Mutating a nanobody against an Acinetobacter JAB domain-containing protein

The target, an Acinetobacter JAB domain-containing protein (possibly one domain of it): MSCTEDNFIHQKLFEIRAKELPKETGGVILGYIDQKLKSIYIVDVCEAPHDSIATPTTFIRGSEGLSDYIDLCREKTAHIVRYIGDWHSHPDHVSTSPSALDEVLLTDLQNKIDDPDDPVLMAIINSNKVSFYL

The starting nanobody, numbered sequentially along the chain: DVQLQESGGGSVQAGGSLTLSCTASGLTDRNNAMGWYRQAPGKERELIATILSDGTSAYKDSVQGRFIITRDNTGDNTKSTVTLQMNRLKPEDTAVYYCNTFIFRNGRDTWGQGTRVTVSS

Backbone model:
Amino acid sequence: MSCTEDNFIHQKLFEIRAKELPKETGGVILGYIDQKLKSIYIVDVCEAPHDSIATPTTFIRGSEGLSDYIDLCREKTAHIVRYIGDWHSHPDHVSTSPSALDEVLLTDLQNKIDDPDDPVLMAIINSNKVSFYL
Amino acid sequence: DVQLQESGGGSVQAGGSLTLSCTASGLTDRNNAMGWYRQAPGKERELIATILSDGTSAYKDSVQGRFIITRDNTGDNTKSTVTLQMNRLKPEDTAVYYCNTFIFRNGRDTWGQGTRVTVSS
Repeated sequence: MSCTEDNFIHQKLFEIRAKELPKETGGVILGYIDQKLKSIYIVDVCEAPHDSIATPTTFIRGSEGLSDYIDLCREKTAHIVRYIGDWHSHPDHVSTSPSALDEVLLTDLQNKIDDPDDPVLMAIINSNKVSFYL
Repeated sequence: DVQLQESGGGSVQAGGSLTLSCTASGLTDRNNAMGWYRQAPGKERELIATILSDGTSAYKDSVQGRFIITRDNTGDNTKSTVTLQMNRLKPEDTAVYYCNTFIFRNGRDTWGQGTRVTVSS
């Protein structure tokens, strides 16, 4: 499964991260999935909801305001674009490898997906790299 | 700023065909949806067809199989032209048709001025 994203997605991720340092941050990823081509297309990433819990080593994403934005994107695209996963940041000098907590989070996200053939994307960023996990 | 230029429309008898065209300029990335809404007299504006920059498209049930949306982008993705081929038109398709561009990055719409389509019995 390959991921495709515009350069603005990378720019937006790094800008959001820089604003929140030294704390981790994160949000949802919106896009769509082409199962025949085994491709994931990312159209937007969101900032952390205000009810999120963030420290320099931990990010737990809240949910405030997310449903409204996700619904708008679905309505404007006749349900092509949807929630496809989460992203979060790591501090400077920490790799984009998932922590044990990140692996538990990915499993939890996978368990919430109604269609077991749909992948759930996790993106992890640090100061200069974005890594994607399924 | 995104600007839309619409063309096409007019009057046709039931069973006929019409083609609408819309060119968006001032786009800054490929992360947008373009498409058509329509508004019949006394009714709310409804989305009838949408298309993403890669050609992925979807239709409202009432037009599925009759309308075909296509999209052509410039290589730098600053302009896009979408075309709506409307076939087997029915009197209930009579409406003002609005081109729309929705930019995911900021959640903003841009709307065309509207193009009247009249389908007579």

All structures and effects here come from computer predictions, and none was measured.

1. The first mutant combined D29F in CDR1 with D54N in CDR2, and the predicted effect was strongly negative. The binder's Asp29 had packed against the target's Phe8, while its Asp54 had hydrogen-bonded to the target's Tyr32. The mutations removed two negative charges and added an aromatic ring. The mutant could not be placed reliably, so neither could be singled out.

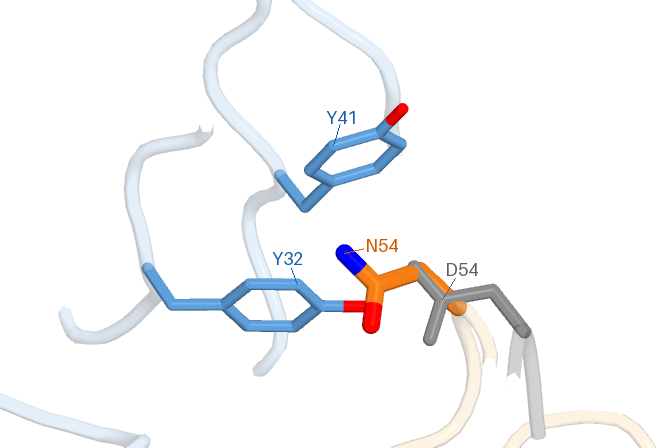
D54N near target Tyr32 and Tyr41, overlaid on the earlier pose, with the old side chain gray, the new one orange and target residues blue. Here and below, any dashes link polar atoms that lie close in one sampled model; a bond that most other predictions lack is treated as absent in the text.

2. With T28I in CDR1 and L52F in CDR2, the modelled interface deteriorated sharply. Binder Thr28 had only grazed target Phe8, whereas Leu52 had nestled against target Tyr32 and Ile80. A rigid ring may have fitted there less well than leucine, but no dependable pose emerged to check this.

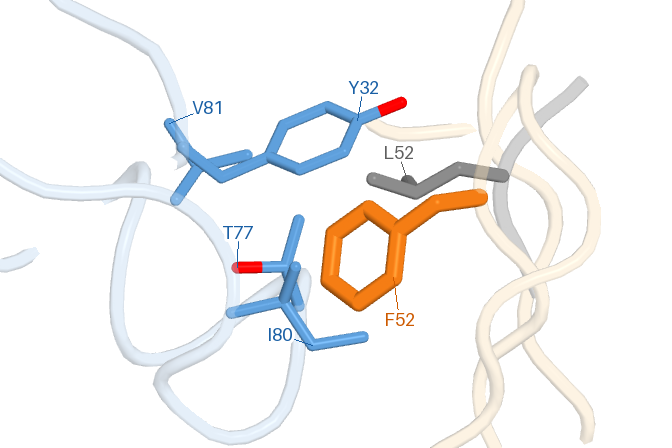
L52F overlaid on the earlier pose, with target Tyr32, Thr77, Ile80 and Val81.

3. S57G in CDR2, together with F102M and R105F in CDR3, had a negative predicted effect. The nanobody adopted a different pose. Its Phe102 had lain on the target helix at Leu72, Cys73 and Lys76, but Met102 met target Ile60 instead. Position 105 moved from target Phe8 to Tyr83, and position 57 lost a faint contact with target Ile80. Removing the ring at 102 may have loosened an anchor.

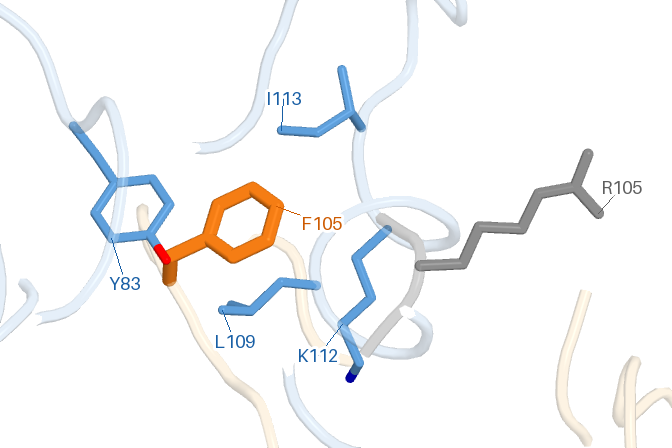
R105F with target Tyr83, Leu109, Lys112 and Ile113, the old binder overlaid on the new pose.

4. The next mutant carried D29E, R105S and G107S, and the modelled interface improved. Binder Glu29 kept the packing on target Phe8. In CDR3, Ser105 gave up arginine's contact with that ring and brushed target Lys12 and Asp44, while Ser107 lightly reached target Tyr69 and Leu72. Removing a long positive side chain near Lys12 may have helped, though the mutations were not separated. This became the best design so far.

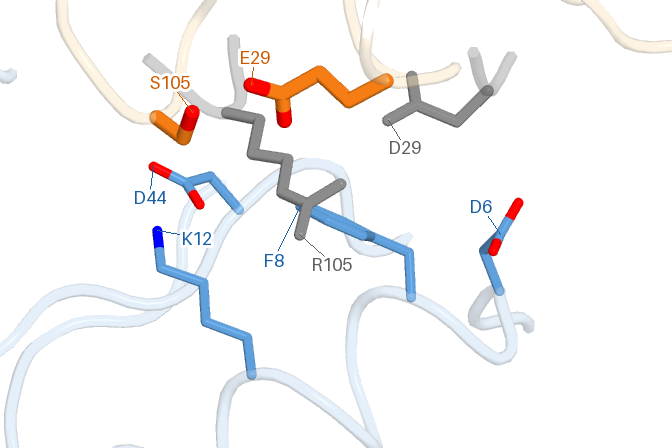
R105S and D29E with target Asp6, Phe8, Lys12 and Asp44.

5. T56Y and S57T in CDR2, plus the reversion S105R, gave a strongly negative predicted effect. Binder Tyr56 kept threonine's contacts with target Tyr32 and Ile80 and added Asp34. Thr57 stayed marginal, and Arg105 returned to target Phe8. The added contacts did not explain the decline, although a cost for bulk at 56 or arginine at 105 was plausible.

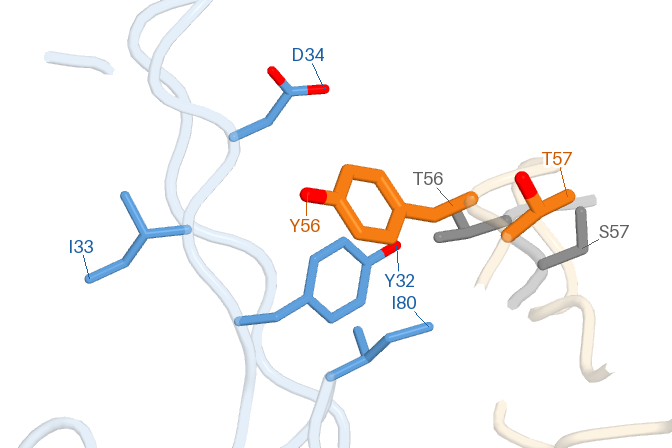
T56Y and S57T with target Tyr32, Ile33, Asp34 and Ile80.

6. Two aromatic mutations in CDR2, L52Y and S57F, made the modelled interface deteriorate severely. In the best design so far, binder Leu52 packed on target Tyr32 and Thr77, and Ser57 scarcely met target Ile80. The mutant had no trustworthy pose. As with L52F, a ring at 52 may have been the wrong shape for that space.

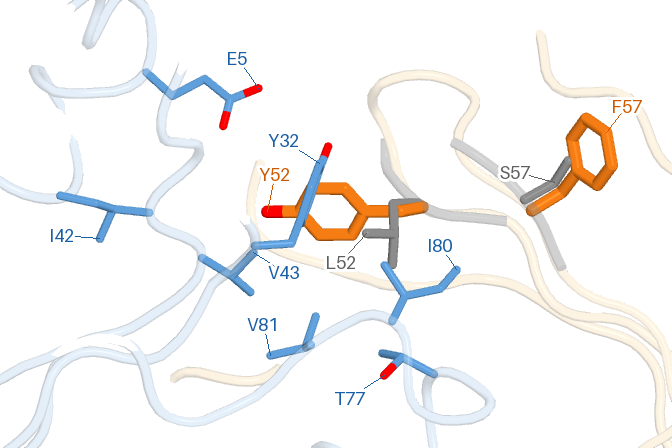
L52Y and S57F with nearby target residues, including Tyr32, Thr77, Ile80 and Val81.

7. For R30K in CDR1 with N100Y and D109W in CDR3, the predicted effect was negative. Two salt bridges disappeared, binder Arg30 to target Asp6 and binder Asp109 to target Lys76. Lys30 only skimmed Asp6, and Trp109 lay against Lys76 without a complementary charge. Tyr100 gained a hydrogen bond to the Lys76 backbone, and binder Leu52 picked up target Ile80, but these gains apparently did not cover the losses.

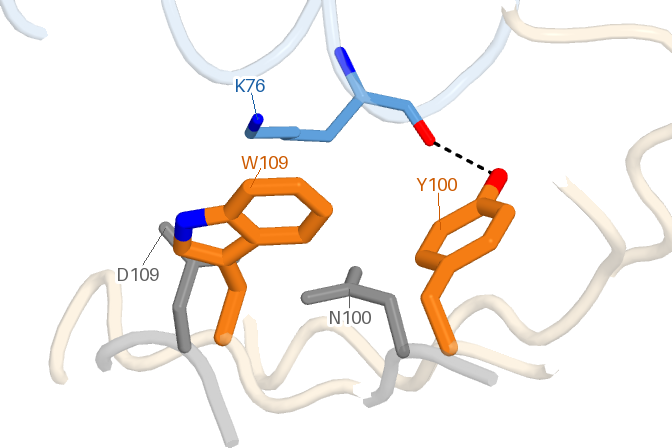
D109W and N100Y with target Lys76.

8. The modelled interface deteriorated greatly with A33Y, L52I and N100V, one mutation in each CDR. Binder Ala33 had sat at the fringe of target Lys76 and Thr77, and Asn100 had made no consistent contact. Tyrosine may have crowded the helix, or isoleucine, which branches nearer the backbone, may have failed to copy the packing of Leu52. Without a credible pose, both remained guesses.

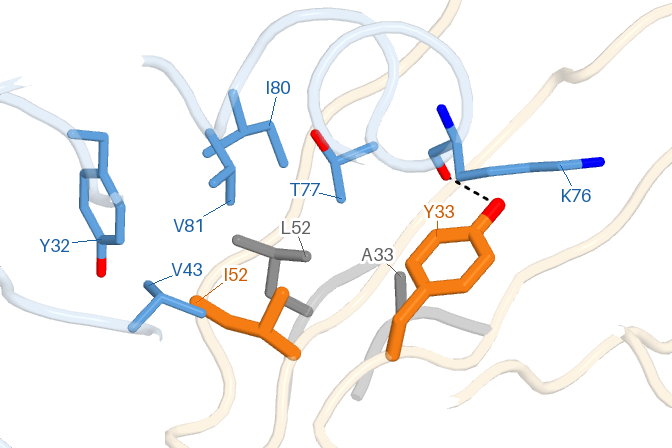
L52I and A33Y with nearby target residues, including Tyr32, Lys76, Thr77 and Ile80.

9. Combining A33H, F102Q and D109W had a strongly negative predicted effect. All three binder positions had faced target Lys76. The mutant enlarged Ala33, exchanged the helix-packing ring of Phe102 for a polar amide and removed the charge of Asp109. No reliable pose was found, perhaps because the hold on this helix was disturbed in several ways at once.

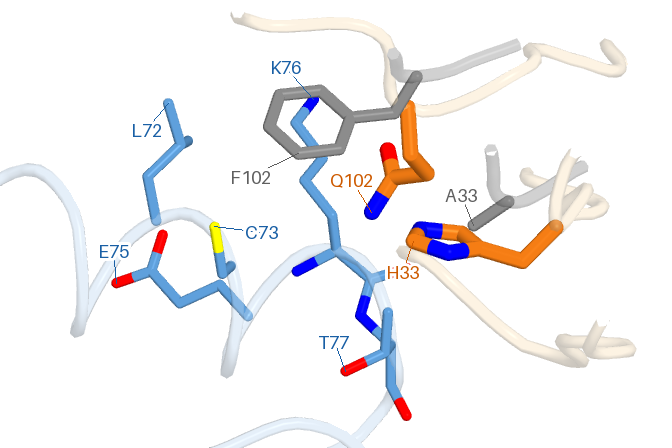
F102Q and A33H overlaid on the earlier pose, with target Leu72, Cys73, Glu75, Lys76 and Thr77.

10. T56V in CDR2 and D109E in CDR3 gave a positive predicted effect. Binder Val56 still packed on target Tyr32 and Ile80, with a methyl replacing threonine's hydroxyl, which probably suited these hydrophobic neighbors. The longer Glu109 kept the salt bridge to target Lys76 and also packed against it. Binder Leu52 regained target Ile80, and binder Asn31 traded its hydrogen bond to the target's Val43 backbone for one to Asp6. Both mutations were carried forward in the new best design so far.

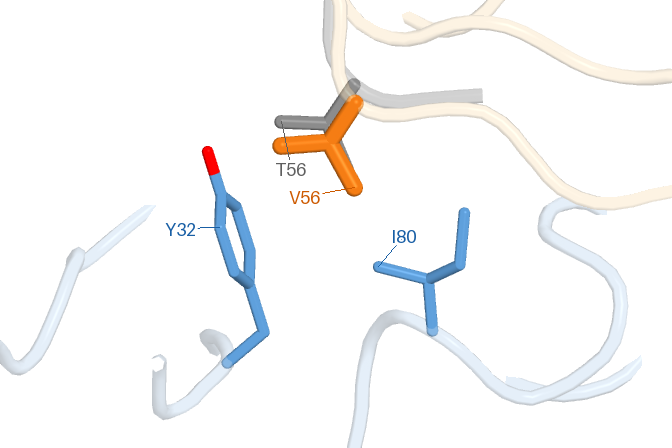
T56V with target Tyr32 and Ile80.

11. The mutant with E29Y, F104W and S107L showed a steep deterioration of the modelled interface. Binder Trp104 kept phenylalanine's contacts with target Val43, Asp44, Cys73, Thr77 and Val81 and added a hydrogen bond to the Val43 backbone. Leu107 packed on target Tyr69 and Leu72, and Tyr29 stayed on Phe8. However, binder Asn31 shifted from Asp6 and Val43 to Phe8, which binder Ser105 had by then been contacting and now left. The larger side chains may have displaced their neighbors.

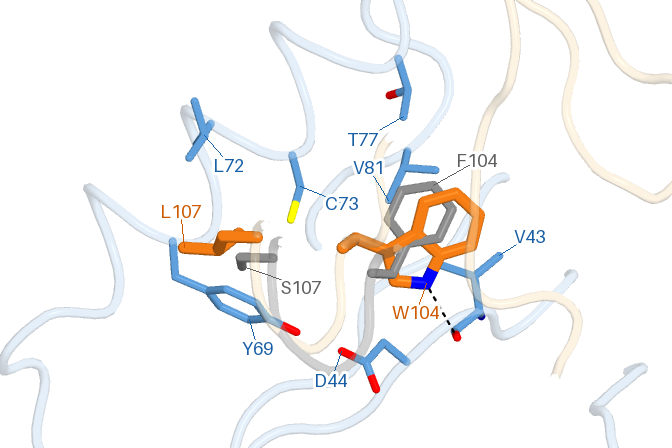
F104W and S107L with target Val43, Asp44, Tyr69, Leu72, Cys73, Thr77 and Val81.

12. T50I and L52K in CDR2, with E109D, produced a large negative predicted effect. Binder Thr50 had rested on target Thr77, Leu52 on Tyr32, Thr77 and Ile80, and Glu109 on Lys76. The mutant could not be positioned with confidence. Lysine would have brought a charge into a largely nonpolar patch, a likely cost, though the other mutations may have contributed.

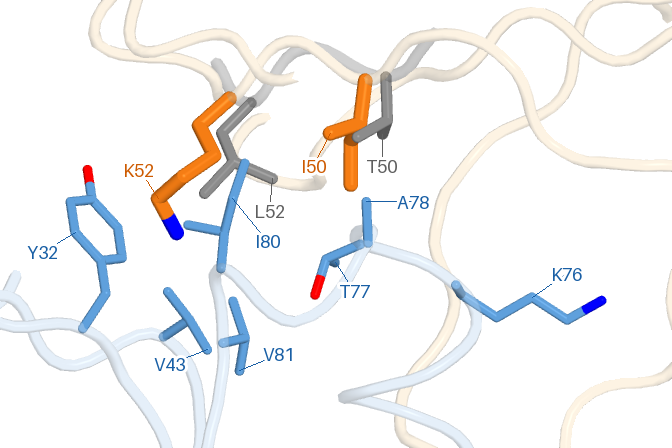
L52K and T50I overlaid on the earlier pose, with target residues including Tyr32, Thr77, Ala78 and Ile80.

13. With E29D, R30G and S107G, the modelled interface deteriorated markedly. Binder Asp29 still met target Phe8, Gly30 lost arginine's now faint contact with target Asp6, and Gly107 grazed only target Leu72. Binder Asn31 moved from Asp6 to Phe8 and the Val43 backbone, while Leu52 lost target Ile80 and Ser105 lost Phe8. These modest shifts did not readily explain so large a decline.

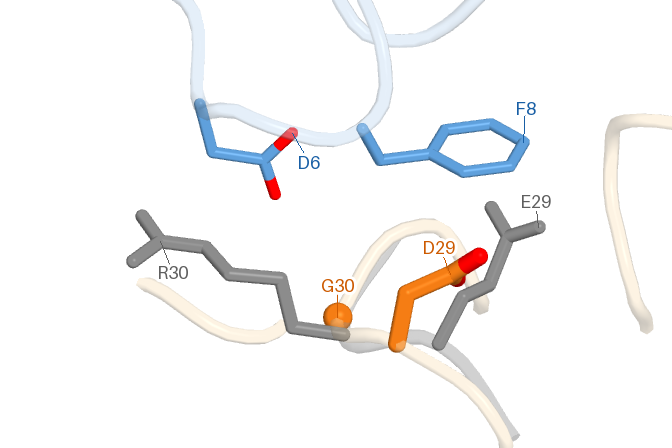
E29D and R30G with target Asp6 and Phe8.

14. The predicted effect of three CDR3 mutations, S105R, S107G and E109G, was strongly negative. Binder Gly109 could neither pair with nor pack on target Lys76, and Gly107 lost its light contact with the helix. Arg105 only skirted target Phe8, Lys12, Glu15 and Asp44, where serine had packed on Phe8. Binder Glu29 also left Phe8, and Asn31 switched from Asp6 to the Val43 backbone. The missing salt bridge and a more flexible loop were plausible causes.

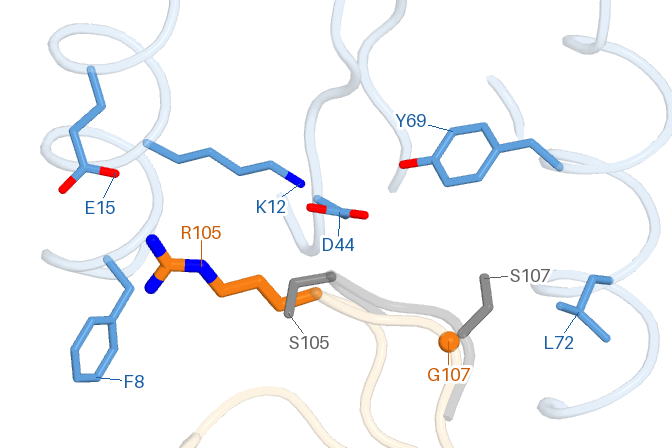
S105R and S107G with target Phe8, Lys12, Glu15, Asp44, Tyr69 and Leu72.

15. E29F, S107G and E109D together caused a major deterioration of the modelled interface. Binder Phe29 packed on target Asp6 instead of Phe8, and Asn31 lost its contacts with Asp6 and Val43. Asp109 kept the salt bridge to target Lys76 without glutamate's packing. Gly107 again only brushed target Leu72. Every return to glycine there had fared poorly, suggesting that serine steadied the loop, although S107G never appeared alone.

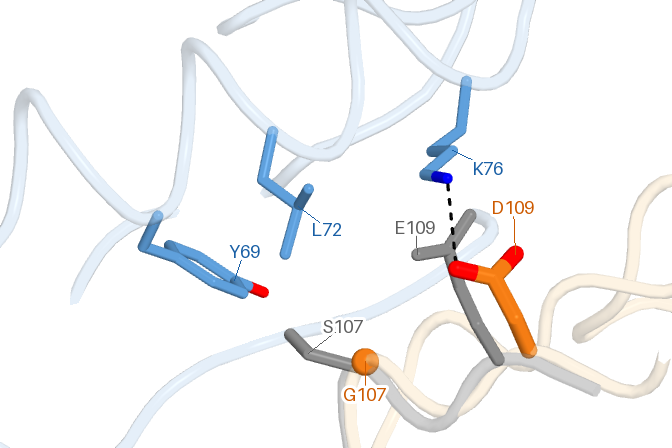
E109D and S107G with target Tyr69, Leu72 and Lys76.

16. R30G, D54N and F104I had a positive predicted effect. Binder Gly30 grazed target Phe8 where arginine had grazed Asp6, and neutral Asn54 preserved the hydrogen bond to target Tyr32. Ile104 gave up phenylalanine's broad packing but made a backbone hydrogen bond to target Tyr69. Binder Asn31 left Asp6 for Phe8 and the Val43 backbone, while Ser105 lost Phe8. The smaller residue at 104 may have let the loop settle, but the contacts did not clearly explain the gain. R30G and D54N had each appeared in a poor mutant, so their effects there could not be read from the combination. All three mutations were kept.

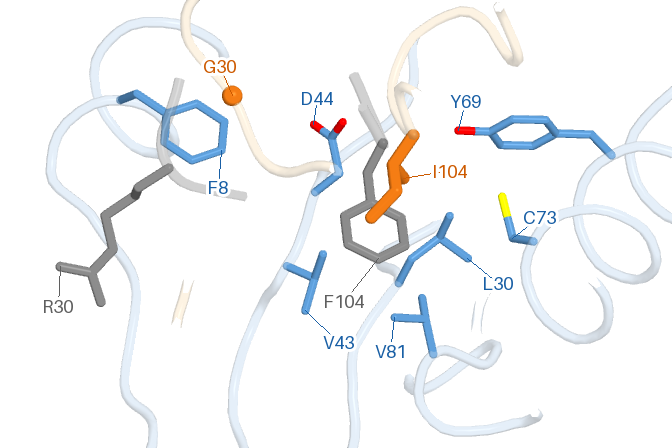
F104I and R30G with target Phe8, Leu30, Val43, Asp44, Tyr69, Cys73 and Val81.

This mutant was the best overall, with a confidently predicted interface that was much improved over the start. It carried D29E, R30G, D54N, T56V, F104I, R105S, G107S and D109E.

The final sequence: DVQLQESGGGSVQAGGSLTLSCTASGLTEGNNAMGWYRQAPGKERELIATILSNGVSAYKDSVQGRFIITRDNTGDNTKSTVTLQMNRLKPEDTAVYYCNTFIISNSRETWGQGTRVTVSS

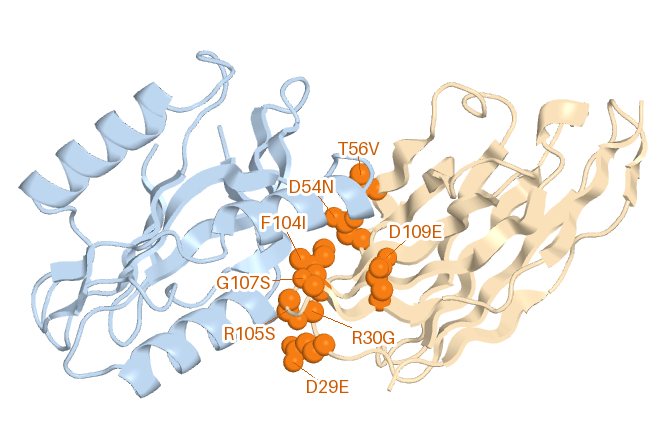
The whole final complex, with the target pale blue, the binder pale orange and side chains that differ from the start as orange spheres.

The predictions favored a binder that covered three parts of this target, although no mutation was tested alone. On the helix bearing target Leu72, Cys73 and Lys76, they favored an aromatic Phe102 and an acidic side chain at 109, preferably glutamate. Nearby, isoleucine sufficed at binder position 104, with small polar serines at 105 and 107. Around target Tyr32, Thr77, Ala78 and Ile80, they favored compact, mostly nonpolar packing from binder Leu47, Thr50, Leu52, Val56 and Ala58, plus a hydrogen-bonding side chain at 54. At target Phe8 and Val43, they favored binder Glu29 and Asn31.

The predictions disfavored mutants that replaced binder Leu52 or Phe102, removed the charge at 109, or restored Arg105 or Gly107. They also disfavored those with rings at 29, 33, 56 or 57, or tryptophan at 104. Added bulk often made more contacts without improving the modelled interface.